The target is a SEC-C domain-containing protein from Bacillota.

Target sequence: MKVYEAWKKTLEMLGGEREEALFWGDYYAQETQNYKKILGEKNFVLKGTEAELAGQFNMEPAMFAGFIDGANTSLKEQVDLESLEDVTELNMEFEPEKLYYNMLNARAKWLYNLPEWEDVLSKEKRHEILEKWKDENIAKSVKVGRNDPCPCGSGKKYKFCCGK

Starting binder sequence: QSDYLSEEDEDRLAAIITEIVALQEAGPTPENERRLEAAFEAFYQLSKKNPEKFTKRKDKGHPLR

Modelled complex:
């Protein structure tokens, strides 16, 4: 079964504003539980069929294809989504620094503030990644005043955080 | 019009998702079911306020990318 095609069809068939919101709220929660497990166990290499891995995360295969889509740029080698089937053998290796950067870029505060990060990347490394993100994304913050709260969610003024 | 939620709305979104996860981990009780329903309602109200940030279905609408 082409699981990424099934994922796209699921999204297409969402039938209204409320249904879409409930779907994405549930997805964000499941995605969060997945990253809590990956970070907490420090198991950054997922091996098995797509369906087997989906089962390990209590996800349907189509939903797990959606997870892979979101995770793809955080992997050492990207999964080809267009050819992905439930029986496809996967060897998904996360790069924690890429993952953290992508969580910052998505503004996913519920992900990059996970306490499980403490044993994966040091505070110094996480700050370094934040500074790299700021340097590469200065144009996205053009509407933020120097004395405004920083959009990264640190609680500091922009000029003392992302605008430094 | 901004590509970003306001800082307040980003904080609210993070709090809502964190609570949903914590309630699901705690398991089903009548109280947890009520709190889950309220948390999903809060998520829906926030999504209505910022529809483009939550309901982009077509292309790279996946939140993490």
């Amino acid at each position: 079964m082409k699981v990424y095609e099934a994922w796209k069809k699921t999204l297409e068939m969402l039938g209204g504003e409320r249904e879409e919101a409930l779907f994405w709220g549930d997805y964000y929660a499941q995605e969060t539980q997945n990253y809590k497990k990956i970070l907490g166990e420090k198991n950054f290499v997922l091996k098995g069929t797509e369906a087997e891995l989906a089962g390990q995360f209590n996800m349907e295969p189509a939903m797990f294809a959606g997870f892979i889509d979101g995770a793809n740029t955080s992997l050492k080698e990207q999964v080809d989504l267009e050819s992905l089937e439930d029986v496809t053998e996967l060897n998904m290796e996360f790069e924690p620094e890429k993952l953290y950067y992508n969580m910052l870029n998505a503004r996913a505060k519920w992900l990059y503030n996970l306490p499980e990060w403490e044993d994966v990347l040091s505070k110094e490394k996480r700050h370094e990644i934040l500074e790299k993100w700021k340097d590469e994304n200065i144009a996205k913050s053009v509407k933020v005043g120097r004395n405004d709260p920083c959009p990264c969610g640190s609680g500091k003024k922009y000029k003392f955080c992302c605008g430094k | 019009q901004s590509d970003y939620l306001s800082e307040e709305d980003e904080d609210r979104l993070a709090a809502i998702i964190t609570e949903i996860v914590a309630l699901q981990e705690a398991g089903p009780t009548p109280e947890n079911e009520r709190r889950l329903e309220a948390a999903f309602e809060a998520f829906y109200q926030l999504s209505k306020k910022n529809p483009e940030k939550f309901t982009k279905r077509k292309d790279k609408g996946h939140p993490l990318r």

All structures and binding outcomes described here come from computational prediction, not from measurement.

## Candidate 1

Y44H leaves predicted affinity about the same. In the binder's second helix, Y44 packs against target E17, R18 and A21. Histidine loses E17 but keeps the other contacts and adds a hydrogen bond to R18, which may offset the smaller ring. The starting design remains the current lead.

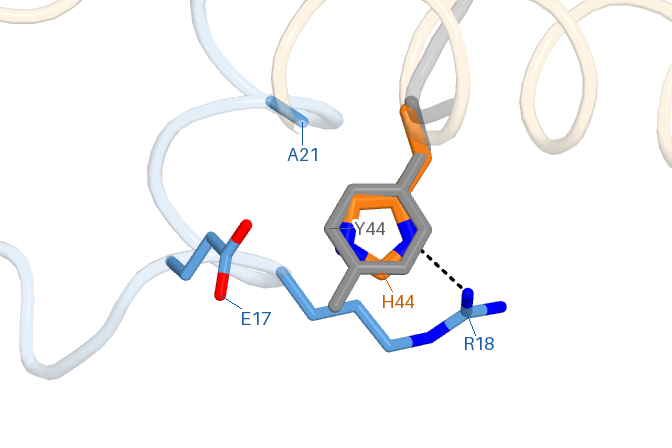
Y44H beside target E17, R18 and A21, with the old side chain gray, the new one orange and target residues blue. Only one of the repeated predictions is pictured each time, with dashes for its possible hydrogen bonds; only those that persist from model to model count as bonds in the text.

## Candidate 2

With I17V/K58F, the modelled interaction gets stronger. In the first helix, valine retains isoleucine's packing against target Y28 and W110. In the third, K58 has no stable partner, whereas phenylalanine lies against target E20 and W24. Binder E10 loses its salt bridge to target R107, and binder H62 its hydrogen bond to target Y27. The new aromatic packing plausibly outweighs these losses, although neither edit is tested alone. This candidate becomes the current lead.

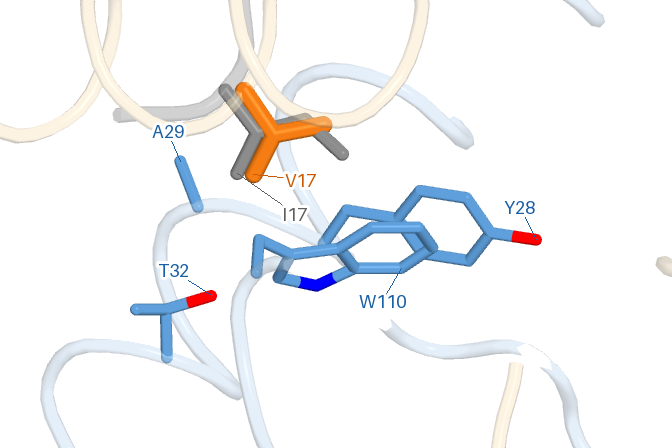
I17V among target Y28, A29, T32 and W110.

## Candidate 3

E41Q/F58W is predicted to bind about as well as the current lead. Glutamine gives up the salt bridge from binder E41 to target R18. Tryptophan keeps the packing on target E20 and W24, also contacts A21 and hydrogen-bonds to Y28. The effects may cancel, or both may be small. Neither edit is kept.

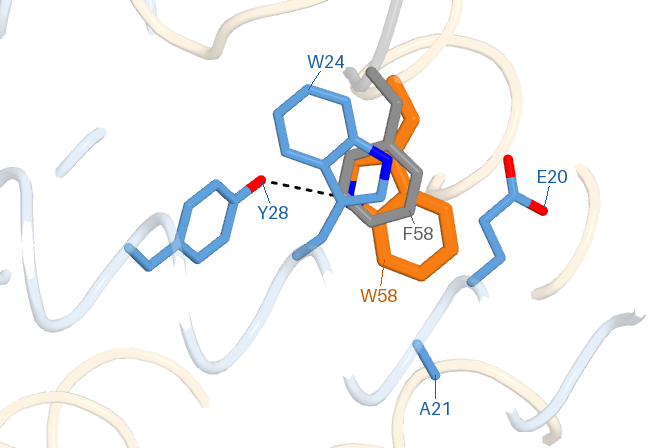
F58W with target E20, A21, W24 and Y28.

## Candidate 4

H62S is predicted to boost binding. In the current lead, H62 of the binder's C-terminal loop only grazes target D69 and G70. Serine packs against target Y27 and hydrogen-bonds to E31, suggesting that a small polar side chain fits better here. The gain comes even though binder D59 now sits near the like-charged target E20. H62S joins I17V/K58F in the current lead.

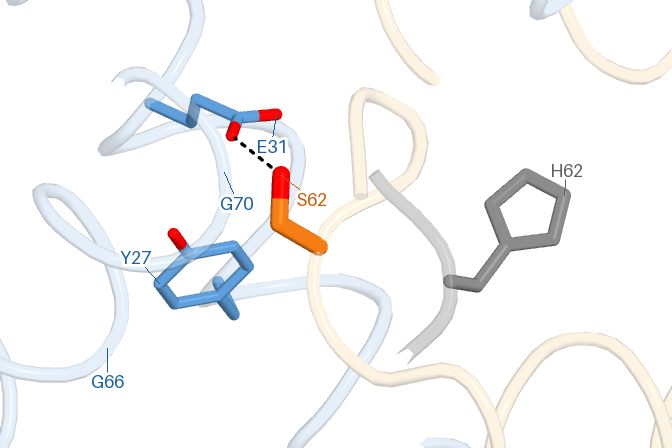
H62S near target Y27, E31, G66 and G70, with the old binder overlaid on the new pose.

## Candidate 5

Predicted affinity falls sharply with F40W/F43R. Both phenylalanines of the second helix rest on a target helix, F40 over L22, G25 and D26, and F43 over A21, W24, G25 and Y28. Tryptophan retains only L22, and arginine only W24 and G25. Binder F58 also shifts from target E20 and A21 toward Y28. Extra bulk, a charge on this largely nonpolar patch, or both could be responsible. The pair is discarded.

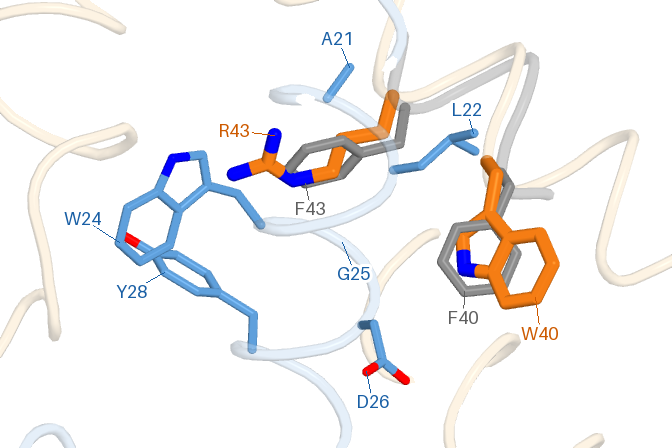
F40W/F43R against target A21, L22, W24, G25, D26 and Y28.

## Candidate 6

D11V/F58D weakens the modelled interaction. Valine replaces the salt bridge from binder D11 to target K109 with simple packing. Aspartate loses the hold that F58 has on target E20, A21 and W24, perhaps because it is short and shares the charge of E20. Binder E7 also loses its salt bridge to target K109, while binder E10 regains one to R107. Either edit could explain the decline, and neither is kept.

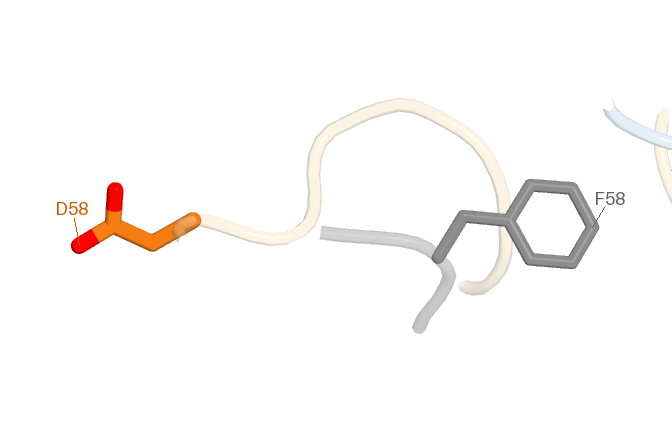
F58D with the old binder overlaid on the new pose and no target residue close enough to draw.

## Candidate 7

F43H has little effect on predicted affinity. Histidine preserves phenylalanine's packing on target A21, W24 and G25, loses Y28 and adds a hydrogen bond to the A21 backbone. A flat ring appears sufficient here even when it is somewhat polar. The current lead keeps F43.

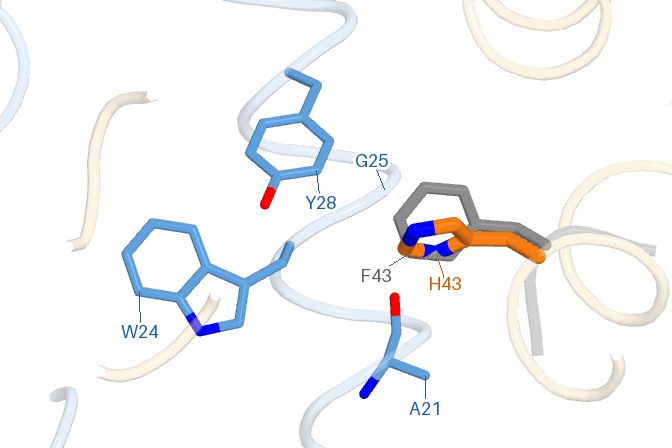
F43H with target A21, W24, G25 and Y28.

## Candidate 8

Y4L/V17I scores level with the current lead in the prediction. Near the binder's N-terminus, leucine packs on target R107 as tyrosine does, and the restored isoleucine contacts target Y28 and W110 just like valine. This hints that K58F supplies most of the gain in candidate 2. The current lead is unchanged.

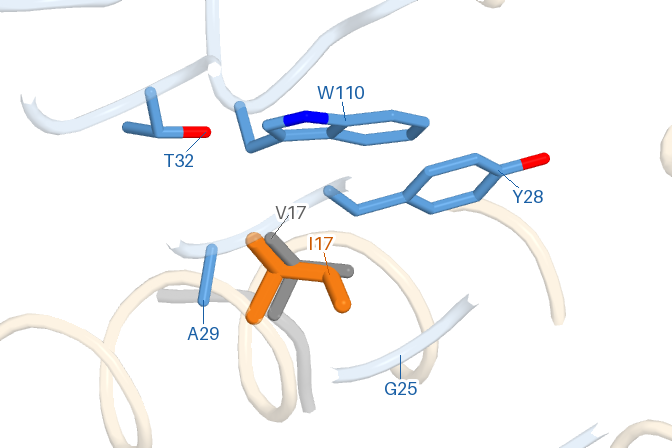
V17I beside target G25, Y28, A29, T32 and W110.

## Candidate 9

The modelled interaction holds steady with A14L/I20V. Both first-helix positions keep their target partners, K109 and W110 for position 14 and A29 for position 20. Binder S62 exchanges its hydrogen bond to target E31 for bonds to Y27 and the G66 backbone. These modest changes in hydrophobic size seem tolerated, but are not carried forward.

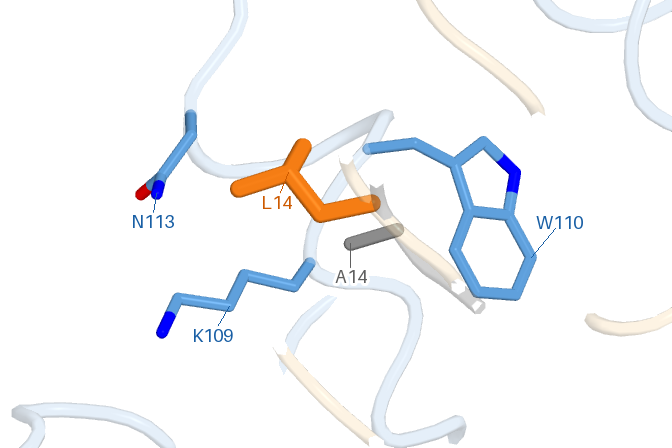
A14L near target K109, W110 and N113.

## Candidate 10

E10Y/I20V is predicted to diminish binding. Binder E10 makes only slight contact with target R107 and K109, whereas tyrosine packs on R107, and V20 still meets target A29. The contacts alone do not explain the loss. Since I20V is tolerated in candidate 9, removing a negative charge near these basic residues is the likelier cause. Both edits are dropped.

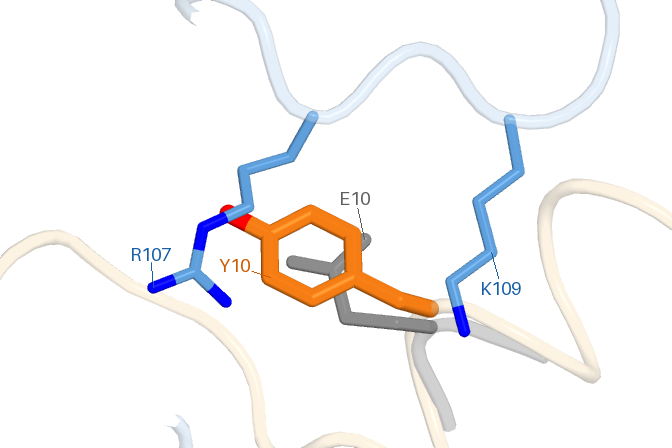
E10Y next to target R107 and K109.

## Candidate 11

Predicted affinity barely moves with F40Y/L64I. Tyrosine keeps target L22 and D26 and hydrogen-bonds to D26, but loses G25. In the C-terminal loop, isoleucine retains leucine's contacts with target Y35, G70 and M103 while trading L111 for N102 and A106. Each edit preserves the general character of its side chain, which may explain the even result. The current lead stands.

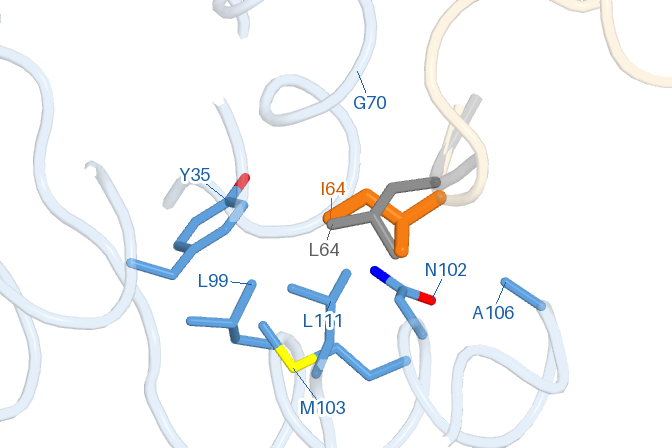
L64I among target Y35, G70, L99, N102, M103, A106 and L111.

## Candidate 12

R12L/V17I makes no clear difference to predicted binding. Neither arginine nor leucine at binder position 12 has a lasting target contact, and isoleucine again matches valine against target Y28 and W110. Position 17 appears to accept either branched side chain. Neither edit is adopted.

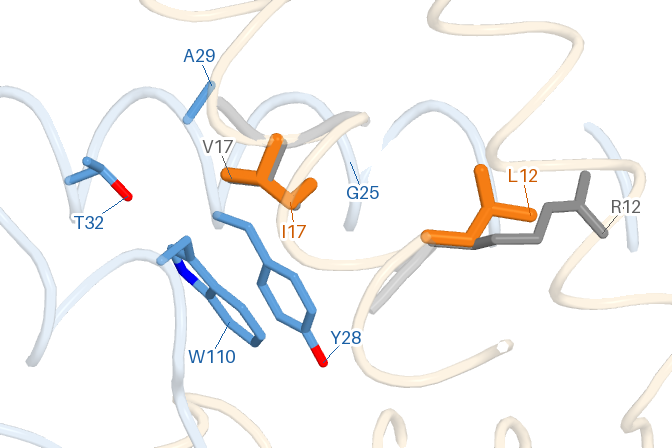
R12L/V17I, shown with target G25, Y28, A29, T32 and W110.

## Candidate 13

Under E41A/F58M, the modelled interaction gets weaker. Alanine removes the salt bridge to target R18. Methionine packs on target W24 and Y28 but leaves E20 and A21. Candidate 3 loses the same salt bridge without a net cost while keeping a ring at binder position 58, so the missing ring is a plausible, though unisolated, cause. The pair is rejected.

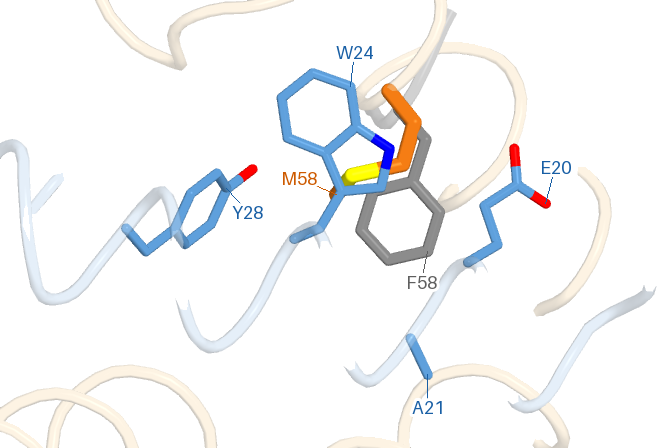
F58M beside target E20, A21, W24 and Y28.

## Candidate 14

P63I lowers predicted affinity. Isoleucine packs against target Y28 and W110 just as proline does, so the contacts offer no explanation. Proline restricts the backbone and may hold the binder's C-terminal loop in a suitable shape. P63 stays in the current lead.

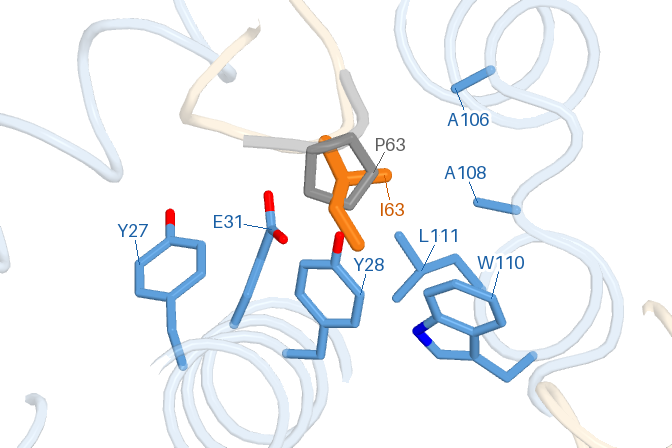
P63I among target Y27, Y28, E31, A106, A108, W110 and L111.

## Candidate 15

With Y4F, predicted binding is essentially unchanged. Phenylalanine takes over the packing on target R107, suggesting that the tyrosine hydroxyl contributes little. The salt bridge from binder E7 to target K109 disappears without an evident penalty. The edit is not retained.

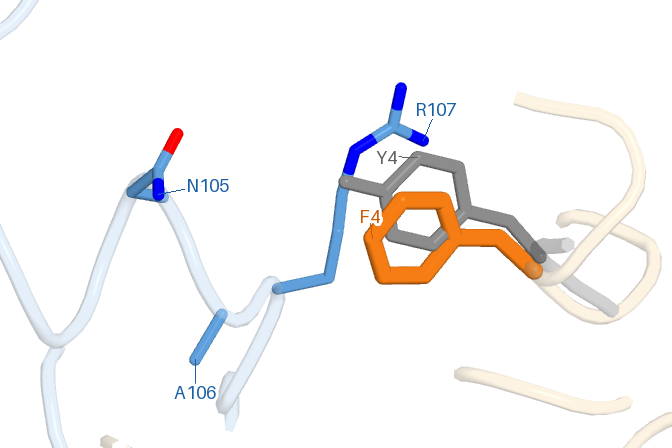
Y4F near target N105, A106 and R107.

## Candidate 16

F40Y/F43D scores below the current lead in the prediction. Y40 again packs on target L22 and D26 and hydrogen-bonds to D26. Aspartate at position 43 loses target W24 and Y28 and only brushes A21, L22 and G25. Because F40Y is tolerated in candidate 11, replacing the ring at 43 with a short, charged group probably causes the loss. Neither edit is kept.

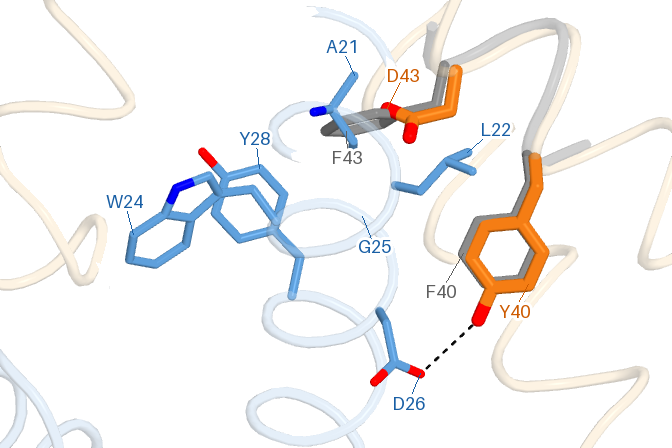
F40Y/F43D against target A21, L22, W24, G25, D26 and Y28.

## Candidate 17

L13S/R57L leaves the modelled interaction about as strong as before. Serine gives up the packing of binder L13 on target W110. R57 only skims target Y28 and W110, and leucine only skims Y28. Both positions may be peripheral, although a regained salt bridge from binder E10 to target R107 could mask a cost. The current lead remains.

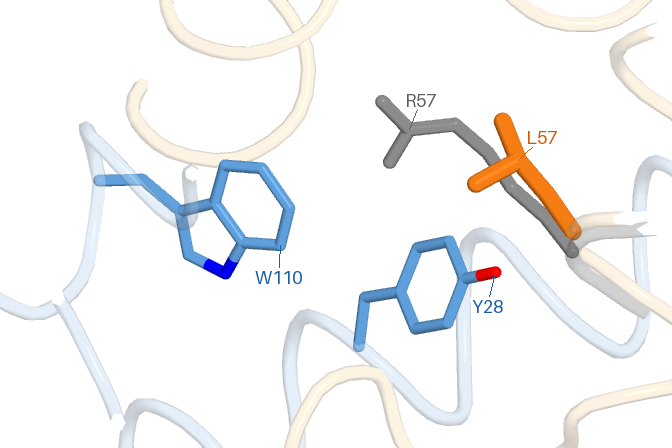
R57L near target Y28 and W110.

## Candidate 18

Predicted affinity falls with A14F/S62A. Phenylalanine keeps target K109 and W110 and reaches N113, while alanine keeps target Y27 but cannot form serine's hydrogen bond to E31. Binder P63 also loses contact with target W110. The missing hydroxyl, crowding by the new ring, or both may be responsible. The pair is not adopted.

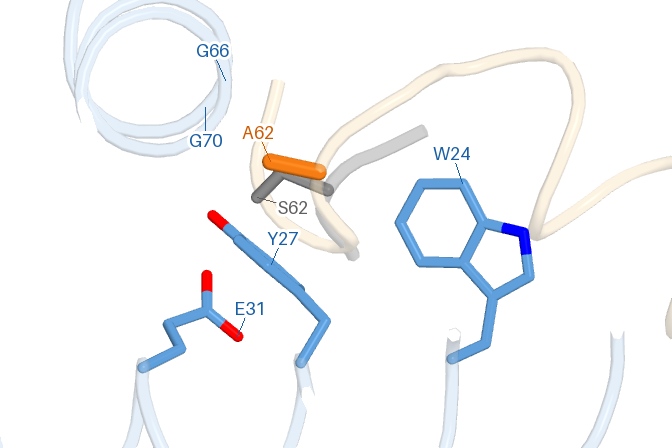
S62A beside target W24, Y27, E31, G66 and G70.

## Final design and target preferences

The best design is candidate 4, carrying I17V/K58F/H62S. It is predicted to bind far better than the starting design, and its interface is modelled with confidence.

Final binder sequence: QSDYLSEEDEDRLAAIVTEIVALQEAGPTPENERRLEAAFEAFYQLSKKNPEKFTKRFDKGSPLR

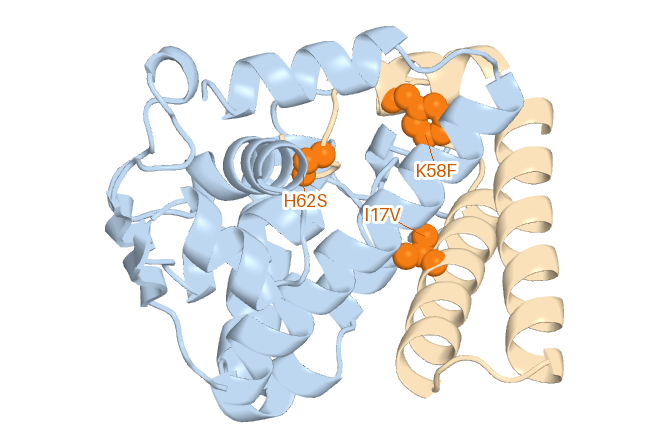
The final complex, with the target pale blue, the binder pale orange and side chains that differ from the start as orange spheres.

The predictions favor flat rings against the target helix spanning E20 to Y28: phenylalanine or tryptophan at binder position 58, phenylalanine or histidine at 43, and phenylalanine or tyrosine at 40. In the binder's C-terminal loop, they favor a hydrogen-bonding serine at 62, proline at 63, and leucine or isoleucine at 64 against target Y35 and M103. Valine or isoleucine at binder position 17 suits target Y28 and W110.

Acidic binder residues E7, E10 and D11 complement target R107 and K109, although the E7 salt bridge to K109 seems dispensable. Binder V21, Q24, E25 and R65 also contact the target but are never varied. The edits tried at binder positions 4, 12, 13, 44 and 57 change little.

The predictions argue against isoleucine at 63 and, from paired edits only, against charged residues at 43, aspartate or methionine at 58, and tyrosine at 10. Tryptophan at 40, valine at 11, alanine at 41 or 62 and phenylalanine at 14 appear only in pairs predicted to weaken binding, so their individual effects remain uncertain.